The target was a phosphorelay protein from Thalassorhabdomicrobium marinisediminis.

Target sequence: MSALAISDGLAPIRSRFLDLLDARQTAIHADLEFVFAHPERAGPALERIMADLHKIAGTSGTLGFADLGDRARRAEYAIADLLDAPSGPATPVYMLIIDVLEAALDILDPAT

Starting antibody Fv, with VH and VL each numbered sequentially: VH: QVQLQQSDAELVKPGASVKISCKASGYPFTMILMHWVKQKPEQGLEWIGYIQPGKGITKYNEKFKGKATLTADKSSSTAYMQLNSLTSEDSAVYFCKMGFIGYWGQGTTLTVSS VL: DIVMTQSQKFMSTSLGNRVSVTCKASQNIEDRLAWFQQKPGQSPKTLIYSASTRHSGVPDRFTGSGSGTDFTLTINNVQSEDLAEYFCQQSTTNPYTFGGGTKLEIK

Predicted complex (target, then binder):
Amino acid sequence: MSALAISDGLAPIRSRFLDLLDARQTAIHADLEFVFAHPERAGPALERIMADLHKIAGTSGTLGFADLGDRARRAEYAIADLLDAPSGPATPVYMLIIDVLEAALDILDPAT
Amino acid sequence: QVQLQQSDAELVKPGASVKISCKASGYPFTMILMHWVKQKPEQGLEWIGYIQPGKGITKYNEKFKGKATLTADKSSSTAYMQLNSLTSEDSAVYFCKMGFIGYWGQGTTLTVSS
Amino acid sequence: DIVMTQSQKFMSTSLGNRVSVTCKASQNIEDRLAWFQQKPGQSPKTLIYSASTRHSGVPDRFTGSGSGTDFTLTINNVQSEDLAEYFCQQSTTNPYTFGGGTKLEIK
Repeated sequence: MSALAISDGLAPIRSRFLDLLDARQTAIHADLEFVFAHPERAGPALERIMADLHKIAGTSGTLGFADLGDRARRAEYAIADLLDAPSGPATPVYMLIIDVLEAALDILDPAT
Repeated sequence: QVQLQQSDAELVKPGASVKISCKASGYPFTMILMHWVKQKPEQGLEWIGYIQPGKGITKYNEKFKGKATLTADKSSSTAYMQLNSLTSEDSAVYFCKMGFIGYWGQGTTLTVSS
Repeated sequence: DIVMTQSQKFMSTSLGNRVSVTCKASQNIEDRLAWFQQKPGQSPKTLIYSASTRHSGVPDRFTGSGSGTDFTLTINNVQSEDLAEYFCQQSTTNPYTFGGGTKLEIK
């Protein structure tokens, strides 16, 4: 058995992770669209974003996507801080979410 | 309020190219994906692709790779879709759409007439 | 590709009735399902996303339910302005496919 055959043993798990990542990034985009349209009612949407970021953070590192996981964790904590202290600036939190989405999109469809 | 204003209807010859525009306002253009959708009366709706306007990252339906090219101009908040090597099968209404769930443009009718 | 099936192409109802439009995915899409309304001569309008979340300005007589593979858009107290075609779309896996549509007629 070649070294390539051993390394390919993770392919099904990685493929599943990528499908889930695609679904989570679409969900986060959808909830972020709601946040921009209705900032006065953003709380539940931000909580849903936080939950998806938590799931991304929890699984990314074991599959070689540690940078994505670190970004997701940082954004998750920033959302939590914003929800605890709503008078704080929201734009820096939105930029952290965007950083996660950009990293996810690059993983899902890398520039050829 | 979100508004997506698409360019006017096009009548073109087979083999030509067309570039459809979608001018966006009322939201942070660089933070939300811009999708493109094709609608034919008998064939329903087909997702073409999206662009992330901040960095120009694109994702395409495999069926439309080579047919469609998506670009964006951040300074004018305008997304573009170029369609190449047009045939009668490309005759349709084309929509831009803000994000997965957001607002739709008014549509641009493309007629490819031999 | 994930196939989105709307088994009823046409439905007819009367004002005030309840109607249900169904959408079935060929594989599990969790709650990653949106519903769109397209009135004659108009562009589509988003009704529901994440299977059950109403978009801004959508009346509460529109409700979405389901998860996994089987989804329902329910219209309670149908109004004359509900004359439209209704489409579902999944957002889990490229290509993000649409259902074939259900045309609602009101007598």

All structures and outcomes below came from computational predictions, and none was measured.

The first mutant carried VH G54N, in CDR-H2, where the glycine made no steady contact with the target. Its predicted affinity was much higher than that of the starting design, the initial reference. VH Asn54 lay against target Ile98 and hydrogen-bonded to target Glu102, which also gained a bond from the backbone of VH Lys55. A small polar side chain probably made use of empty space here, outweighing contacts lost at VH Phe100 and VL Ser91. This mutant became the reference.

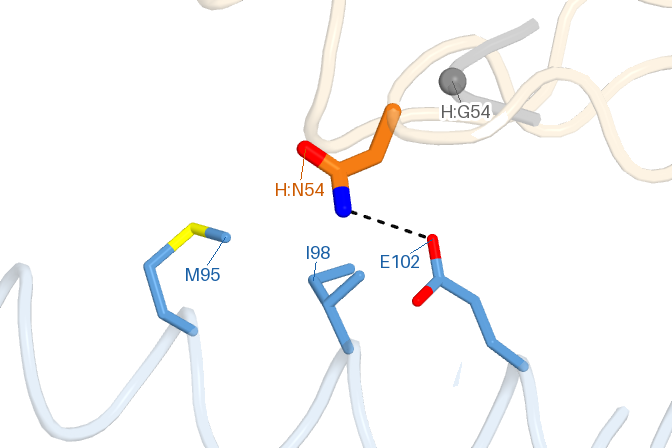
VH G54N, with the old side chain in gray, the new one in orange, and target Met95, Ile98 and Glu102 in blue. These views use one predicted model apiece and draw its polar contacts as dashes; a bond that most other predictions lack is treated as absent in the text.

VH L33T replaced a CDR-H1 leucine that rested on target His29. Predicted affinity decreased, and the reference was kept. The threonine still touched His29, and hydrogen bonds from VL to target Asp22 appeared while one from VL Tyr49 to target His38 was lost. These contacts did not explain the decline, although a side chain branched next to the backbone may have fitted less well.

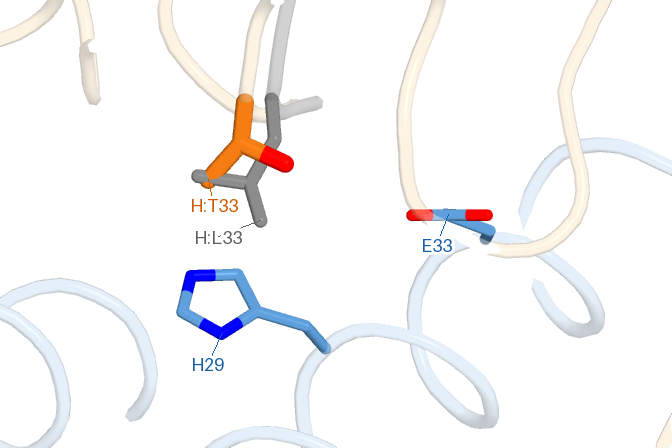
VH L33T beside target His29 and Glu33.

VH F100L and VH G102Y were introduced together in CDR-H3. VH Phe100 had contacted target Thr26 and hydrogen-bonded through its backbone to target Glu33, whereas VH Gly102 had no consistent partner. The pair was predicted to be strongly detrimental to binding and was dropped. The leucine preserved the contacts of the phenylalanine, and the tyrosine reached target Glu33 and Phe34. Farther away, however, VH Met31 lost target Tyr94 and VH Asn54 lost target Ile98. The altered loop may have changed how the binder sat, but the effects of the two mutations could not be separated.

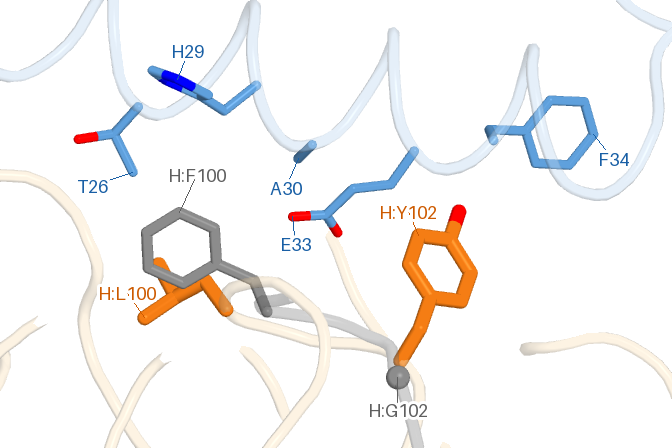
VH F100L and G102Y with target Thr26, His29, Ala30, Glu33 and Phe34.

VH M31L changed a CDR-H1 methionine that lay against a hydrophobic patch formed by target Phe36, Tyr94, Met95 and Ile98. Relative to the reference, the mutation was expected to be neutral for binding. The leucine covered the same patch apart from Met95, suggesting that another nonpolar side chain of similar size could serve here. The methionine was retained.

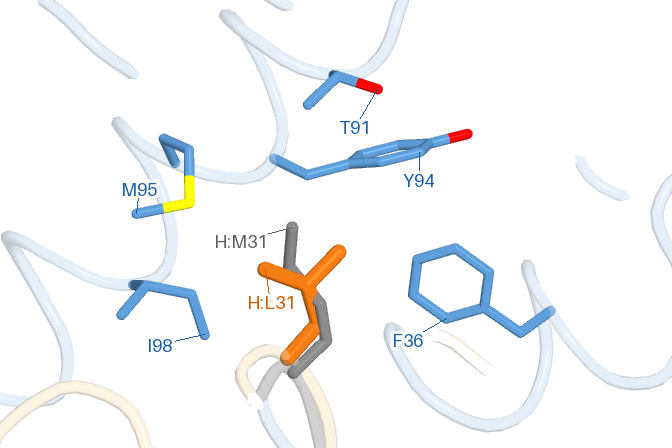
VH M31L among target Phe36, Thr91, Tyr94, Met95 and Ile98.

In CDR-L1, VL R32N replaced an arginine that touched target Ala27. The mutation counted as a loss for predicted binding and was not kept. The asparagine made no steady target contact, and hydrogen bonds from VL Tyr49 to target His38 and from the VH Lys55 backbone to target Glu102 disappeared. Asparagine was probably too short to span the gap that arginine had crossed.

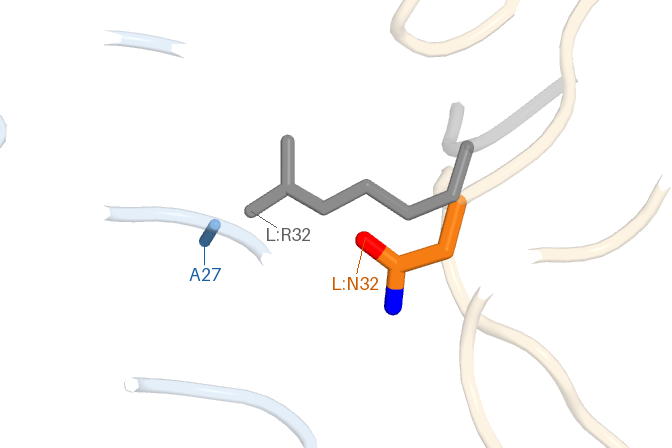
VL R32N and target Ala27.

VH G102N added an amide side chain at the CDR-H3 glycine that lacked a regular target contact. Computed affinity was lower than for the reference, so the glycine stayed. VH Asn102 hydrogen-bonded to the backbone of target Glu33, but VH Met31 again lost target Tyr94 and VH Asn54 again lost target Ile98. Because the same losses had accompanied tyrosine at this position, the loop may have depended on the small size or backbone freedom of glycine.

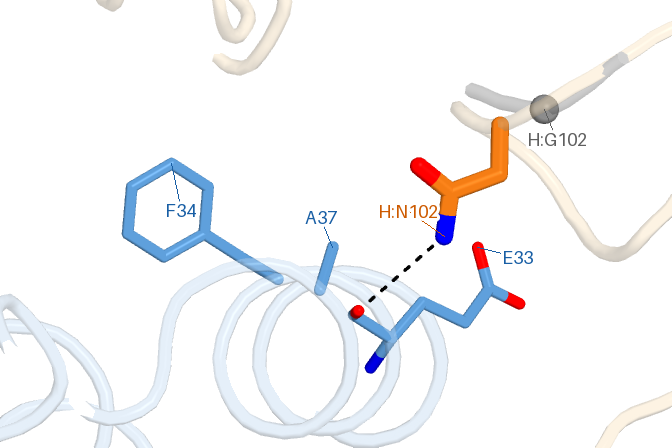
VH G102N near target Glu33, Phe34 and Ala37.

VL T92I altered a CDR-L3 threonine that only grazed target Asp22, Ala23 and Thr26. Modelled affinity was maintained, and the reference did not change. The isoleucine made similarly faint contact with Ala23 and Thr26. The position appeared too peripheral for the added hydrophobic surface to be usefully buried.

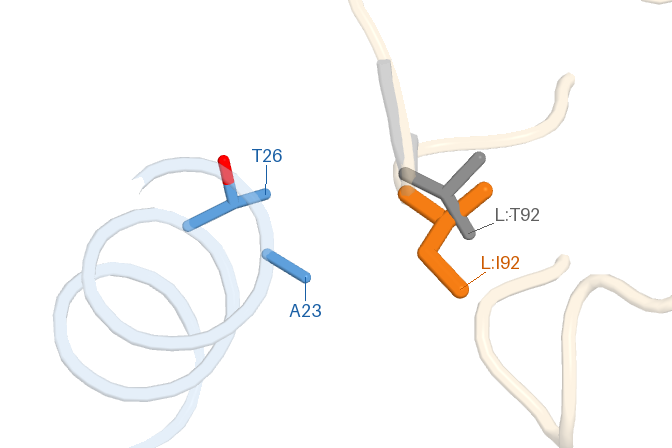
VL T92I with target Ala23 and Thr26.

The next mutant combined VH I32D with VH F100M. VH Ile32, in CDR-H1, had rested on target Phe36, and VH Phe100 had touched target Thr26 while its backbone bonded to target Glu33. Applied to this binder, the mutations were predicted to be highly detrimental, and neither was adopted. The binder shifted on the target, and the aspartate lay near the like charge of Glu33 with no hold on Phe36. VH Met100 kept the Thr26 contact but not the backbone bond, while VH Pro28 and VH Met31 lost contacts with the hydrophobic patch. Charge repulsion was a plausible cause, although F100M may also have contributed.

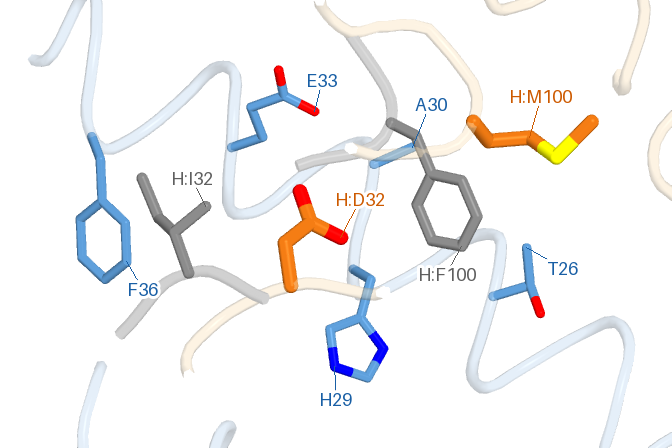
VH I32D and F100M with target Thr26, His29, Ala30, Glu33 and Phe36.

VH I32E changed only the isoleucine that contacted target Phe36. According to the prediction, it was likely to be very harmful to binding relative to the reference, and it was discarded. The glutamate still reached Phe36, touched target Glu33 and even hydrogen-bonded to its backbone, but the two carboxylates lay close together. Repulsion and the cost of partly burying a charge probably outweighed these contacts, consistent with the mutant that had placed aspartate here.

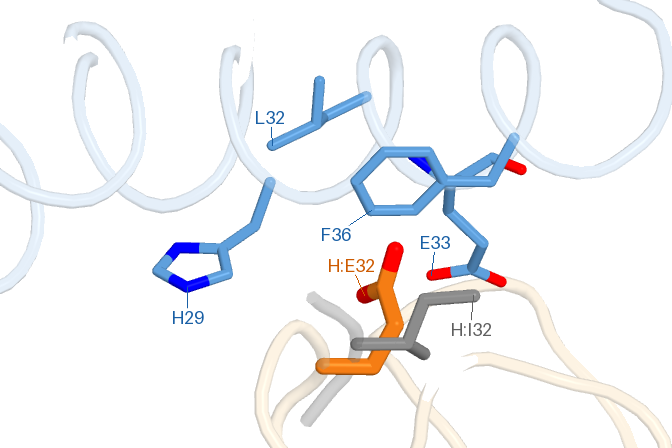
VH I32E beside target His29, Leu32, Glu33 and Phe36.

VH L33Q was paired with VH Q52Y. The leucine had rested on target His29, and the CDR-H2 glutamine had only brushed target His29, Ile98 and Glu102. In predicted binding the pair amounted to a draw with the reference and was not carried forward. VH Gln33 stayed on His29 and added a backbone hydrogen bond to it, while VH Tyr52 spread across target His29, Ile98, Leu101 and Glu102. These gains may have been offset by the separation of VH Met31 from target Tyr94 and Met95.

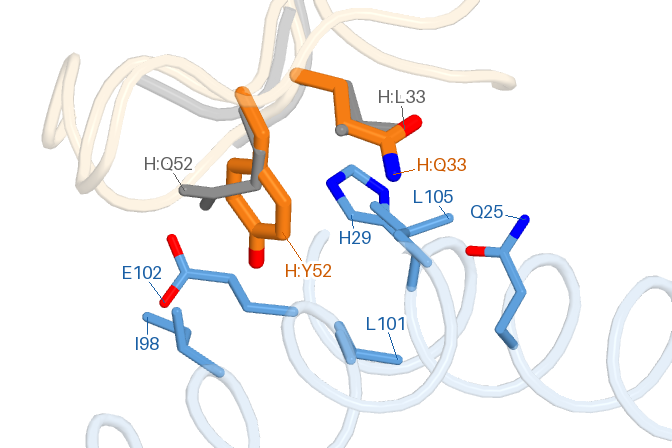
VH L33Q and Q52Y with target Gln25, His29, Ile98, Leu101, Glu102 and Leu105.

VH I101R replaced a CDR-H3 isoleucine that lay against target Glu33 and bonded to it through the backbone. Predicted affinity was lower than that of the reference, and the isoleucine was kept. The arginine preserved the backbone bond, formed a salt bridge with target Asp31 and hydrogen-bonded to the backbone of target Ala30. It also approached the positive charge of target Arg48 and gave up the packing against Glu33, which together may have cost more than the new bonds supplied.

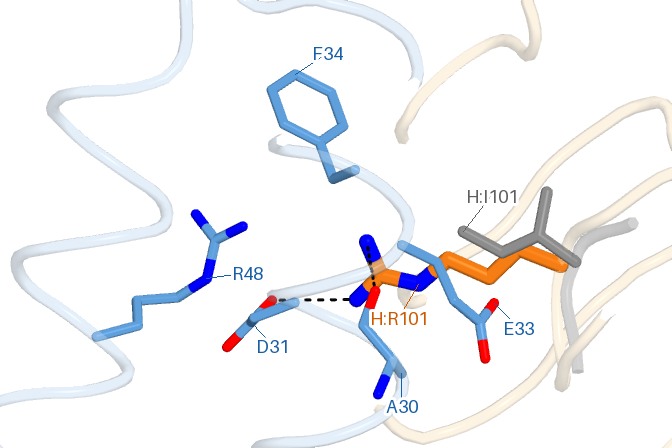
VH I101R among target Ala30, Asp31, Glu33, Phe34 and Arg48.

VH G99K placed a lysine at a CDR-H3 glycine that had made only marginal contact with target Glu33. Computed affinity decreased sharply, and the reference stood. The mutant could not be placed on the target with confidence, so its contacts could not be interpreted. One possibility was that a long, charged side chain had no room here and disturbed the adjoining backbone that bonded to Glu33.

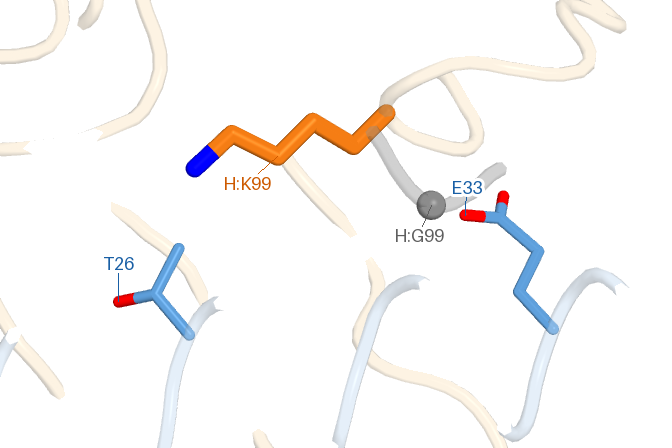
VH G99K, laid onto the pose of the reference, with target Thr26 and Glu33.

VH K59R exchanged one basic residue for another in CDR-H2, where the lysine had lightly touched target Leu105, Leu108 and Asp109. The mutation was predicted to be beneficial for binding. VH Arg59 formed salt bridges with target Asp22 and Asp109. Its longer reach and broad guanidinium group probably allowed it to engage both carboxylates at once. This mutant, which also carried VH G54N, became the reference.

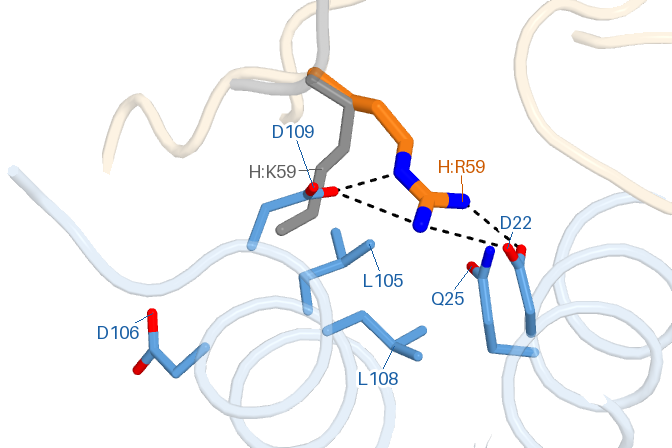
VH K59R with target Asp22, Gln25, Leu105, Asp106, Leu108 and Asp109.

VH L33N was another substitution of the leucine on target His29. Relative to the new reference, it was expected to be neutral for binding, and it was not retained. The asparagine remained against His29 and hydrogen-bonded to it, perhaps just repaying the cost of removing water from an amide. Like leucine and glutamine, asparagine lacks the beta branch of threonine, so shape may have mattered more than polarity here.

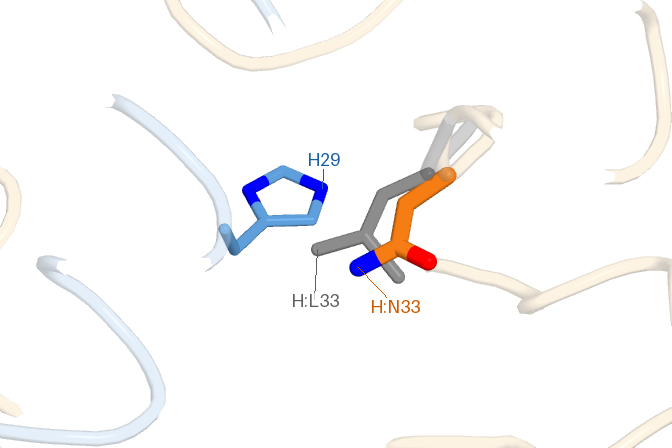
VH L33N beside target His29.

VH Q52L was combined with VL S91Y. The glutamine had been in only loose contact with target His29, Ile98 and Glu102, as had the CDR-L3 serine with target Thr26. The pair counted as a gain in predicted binding, and the mutant became the reference. VH Leu52 settled against His29 and Ile98, while VL Tyr91 still only skimmed Thr26. VH Met31 gained contact with Ile98 and the VH Lys55 backbone bonded to Glu102, although VH Ile101 lost contact with target Phe34. The contacts suggested closer nonpolar packing around Ile98 as the reason, but neither mutation was tested alone.

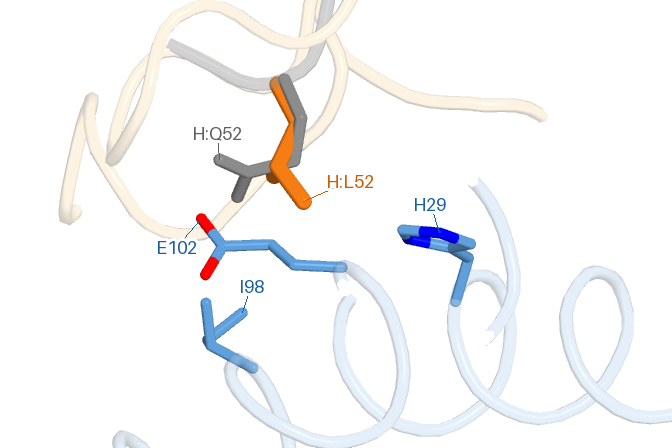
VH Q52L with target His29, Ile98 and Glu102.

The best design overall carried VH Q52L, G54N and K59R together with VL S91Y. Its predicted binding was far better than that of the starting design, and its interface was modelled with confidence.

Final sequence: VH: QVQLQQSDAELVKPGASVKISCKASGYPFTMILMHWVKQKPEQGLEWIGYILPNKGITRYNEKFKGKATLTADKSSSTAYMQLNSLTSEDSAVYFCKMGFIGYWGQGTTLTVSS VL: DIVMTQSQKFMSTSLGNRVSVTCKASQNIEDRLAWFQQKPGQSPKTLIYSASTRHSGVPDRFTGSGSGTDFTLTINNVQSEDLAEYFCQQYTTNPYTFGGGTKLEIK

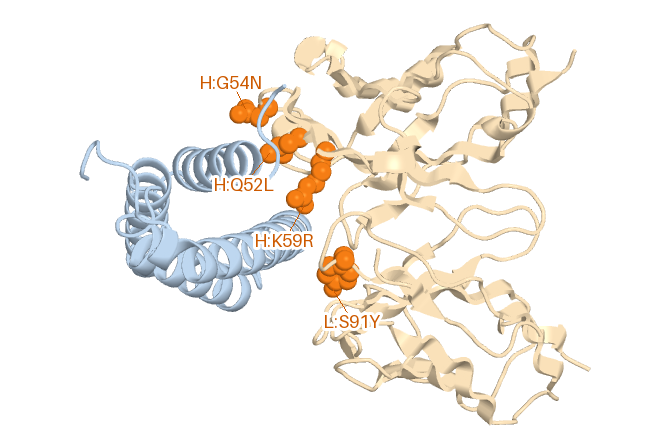
The whole final complex, with the target in pale blue, the binder in pale orange and the side chains that differ from the start as orange spheres.

Taken together, the predictions favored an interface carried mainly by VH, with nonpolar side chains on the hydrophobic patch of the target and polar or basic ones at the acidic residues nearby. VH Pro28, Met31 and Ile32 covered target Phe36, with Met31 extending to target Tyr94, Met95 and Ile98, and leucine served about as well at VH position 31. Against target His29, VH position 33 accepted leucine or asparagine. In CDR-H2, the clearest preferences were for asparagine at position 54, which joined VH Lys55 at target Glu102, and for arginine at position 59, between target Asp22 and Asp109. VH Tyr50 and Ile57 covered target Leu105, and VH Leu52 was favored when paired with VL Tyr91. In CDR-H3, the predictions favored keeping VH Phe100 and Ile101, whose backbones bonded to target Glu33, between glycines at positions 99 and 102.

The predictions disfavored replacing those glycines with the larger residues tried, placing an acid at VH position 32 beside target Glu33, or placing arginine at VH position 101 near target Arg48. Threonine at VH position 33 and the shortening of VL Arg32 to asparagine were also unfavorable. A new hydrogen bond or salt bridge did not by itself ensure higher predicted affinity, particularly when it brought like charges together or came at the expense of packing on the hydrophobic patch.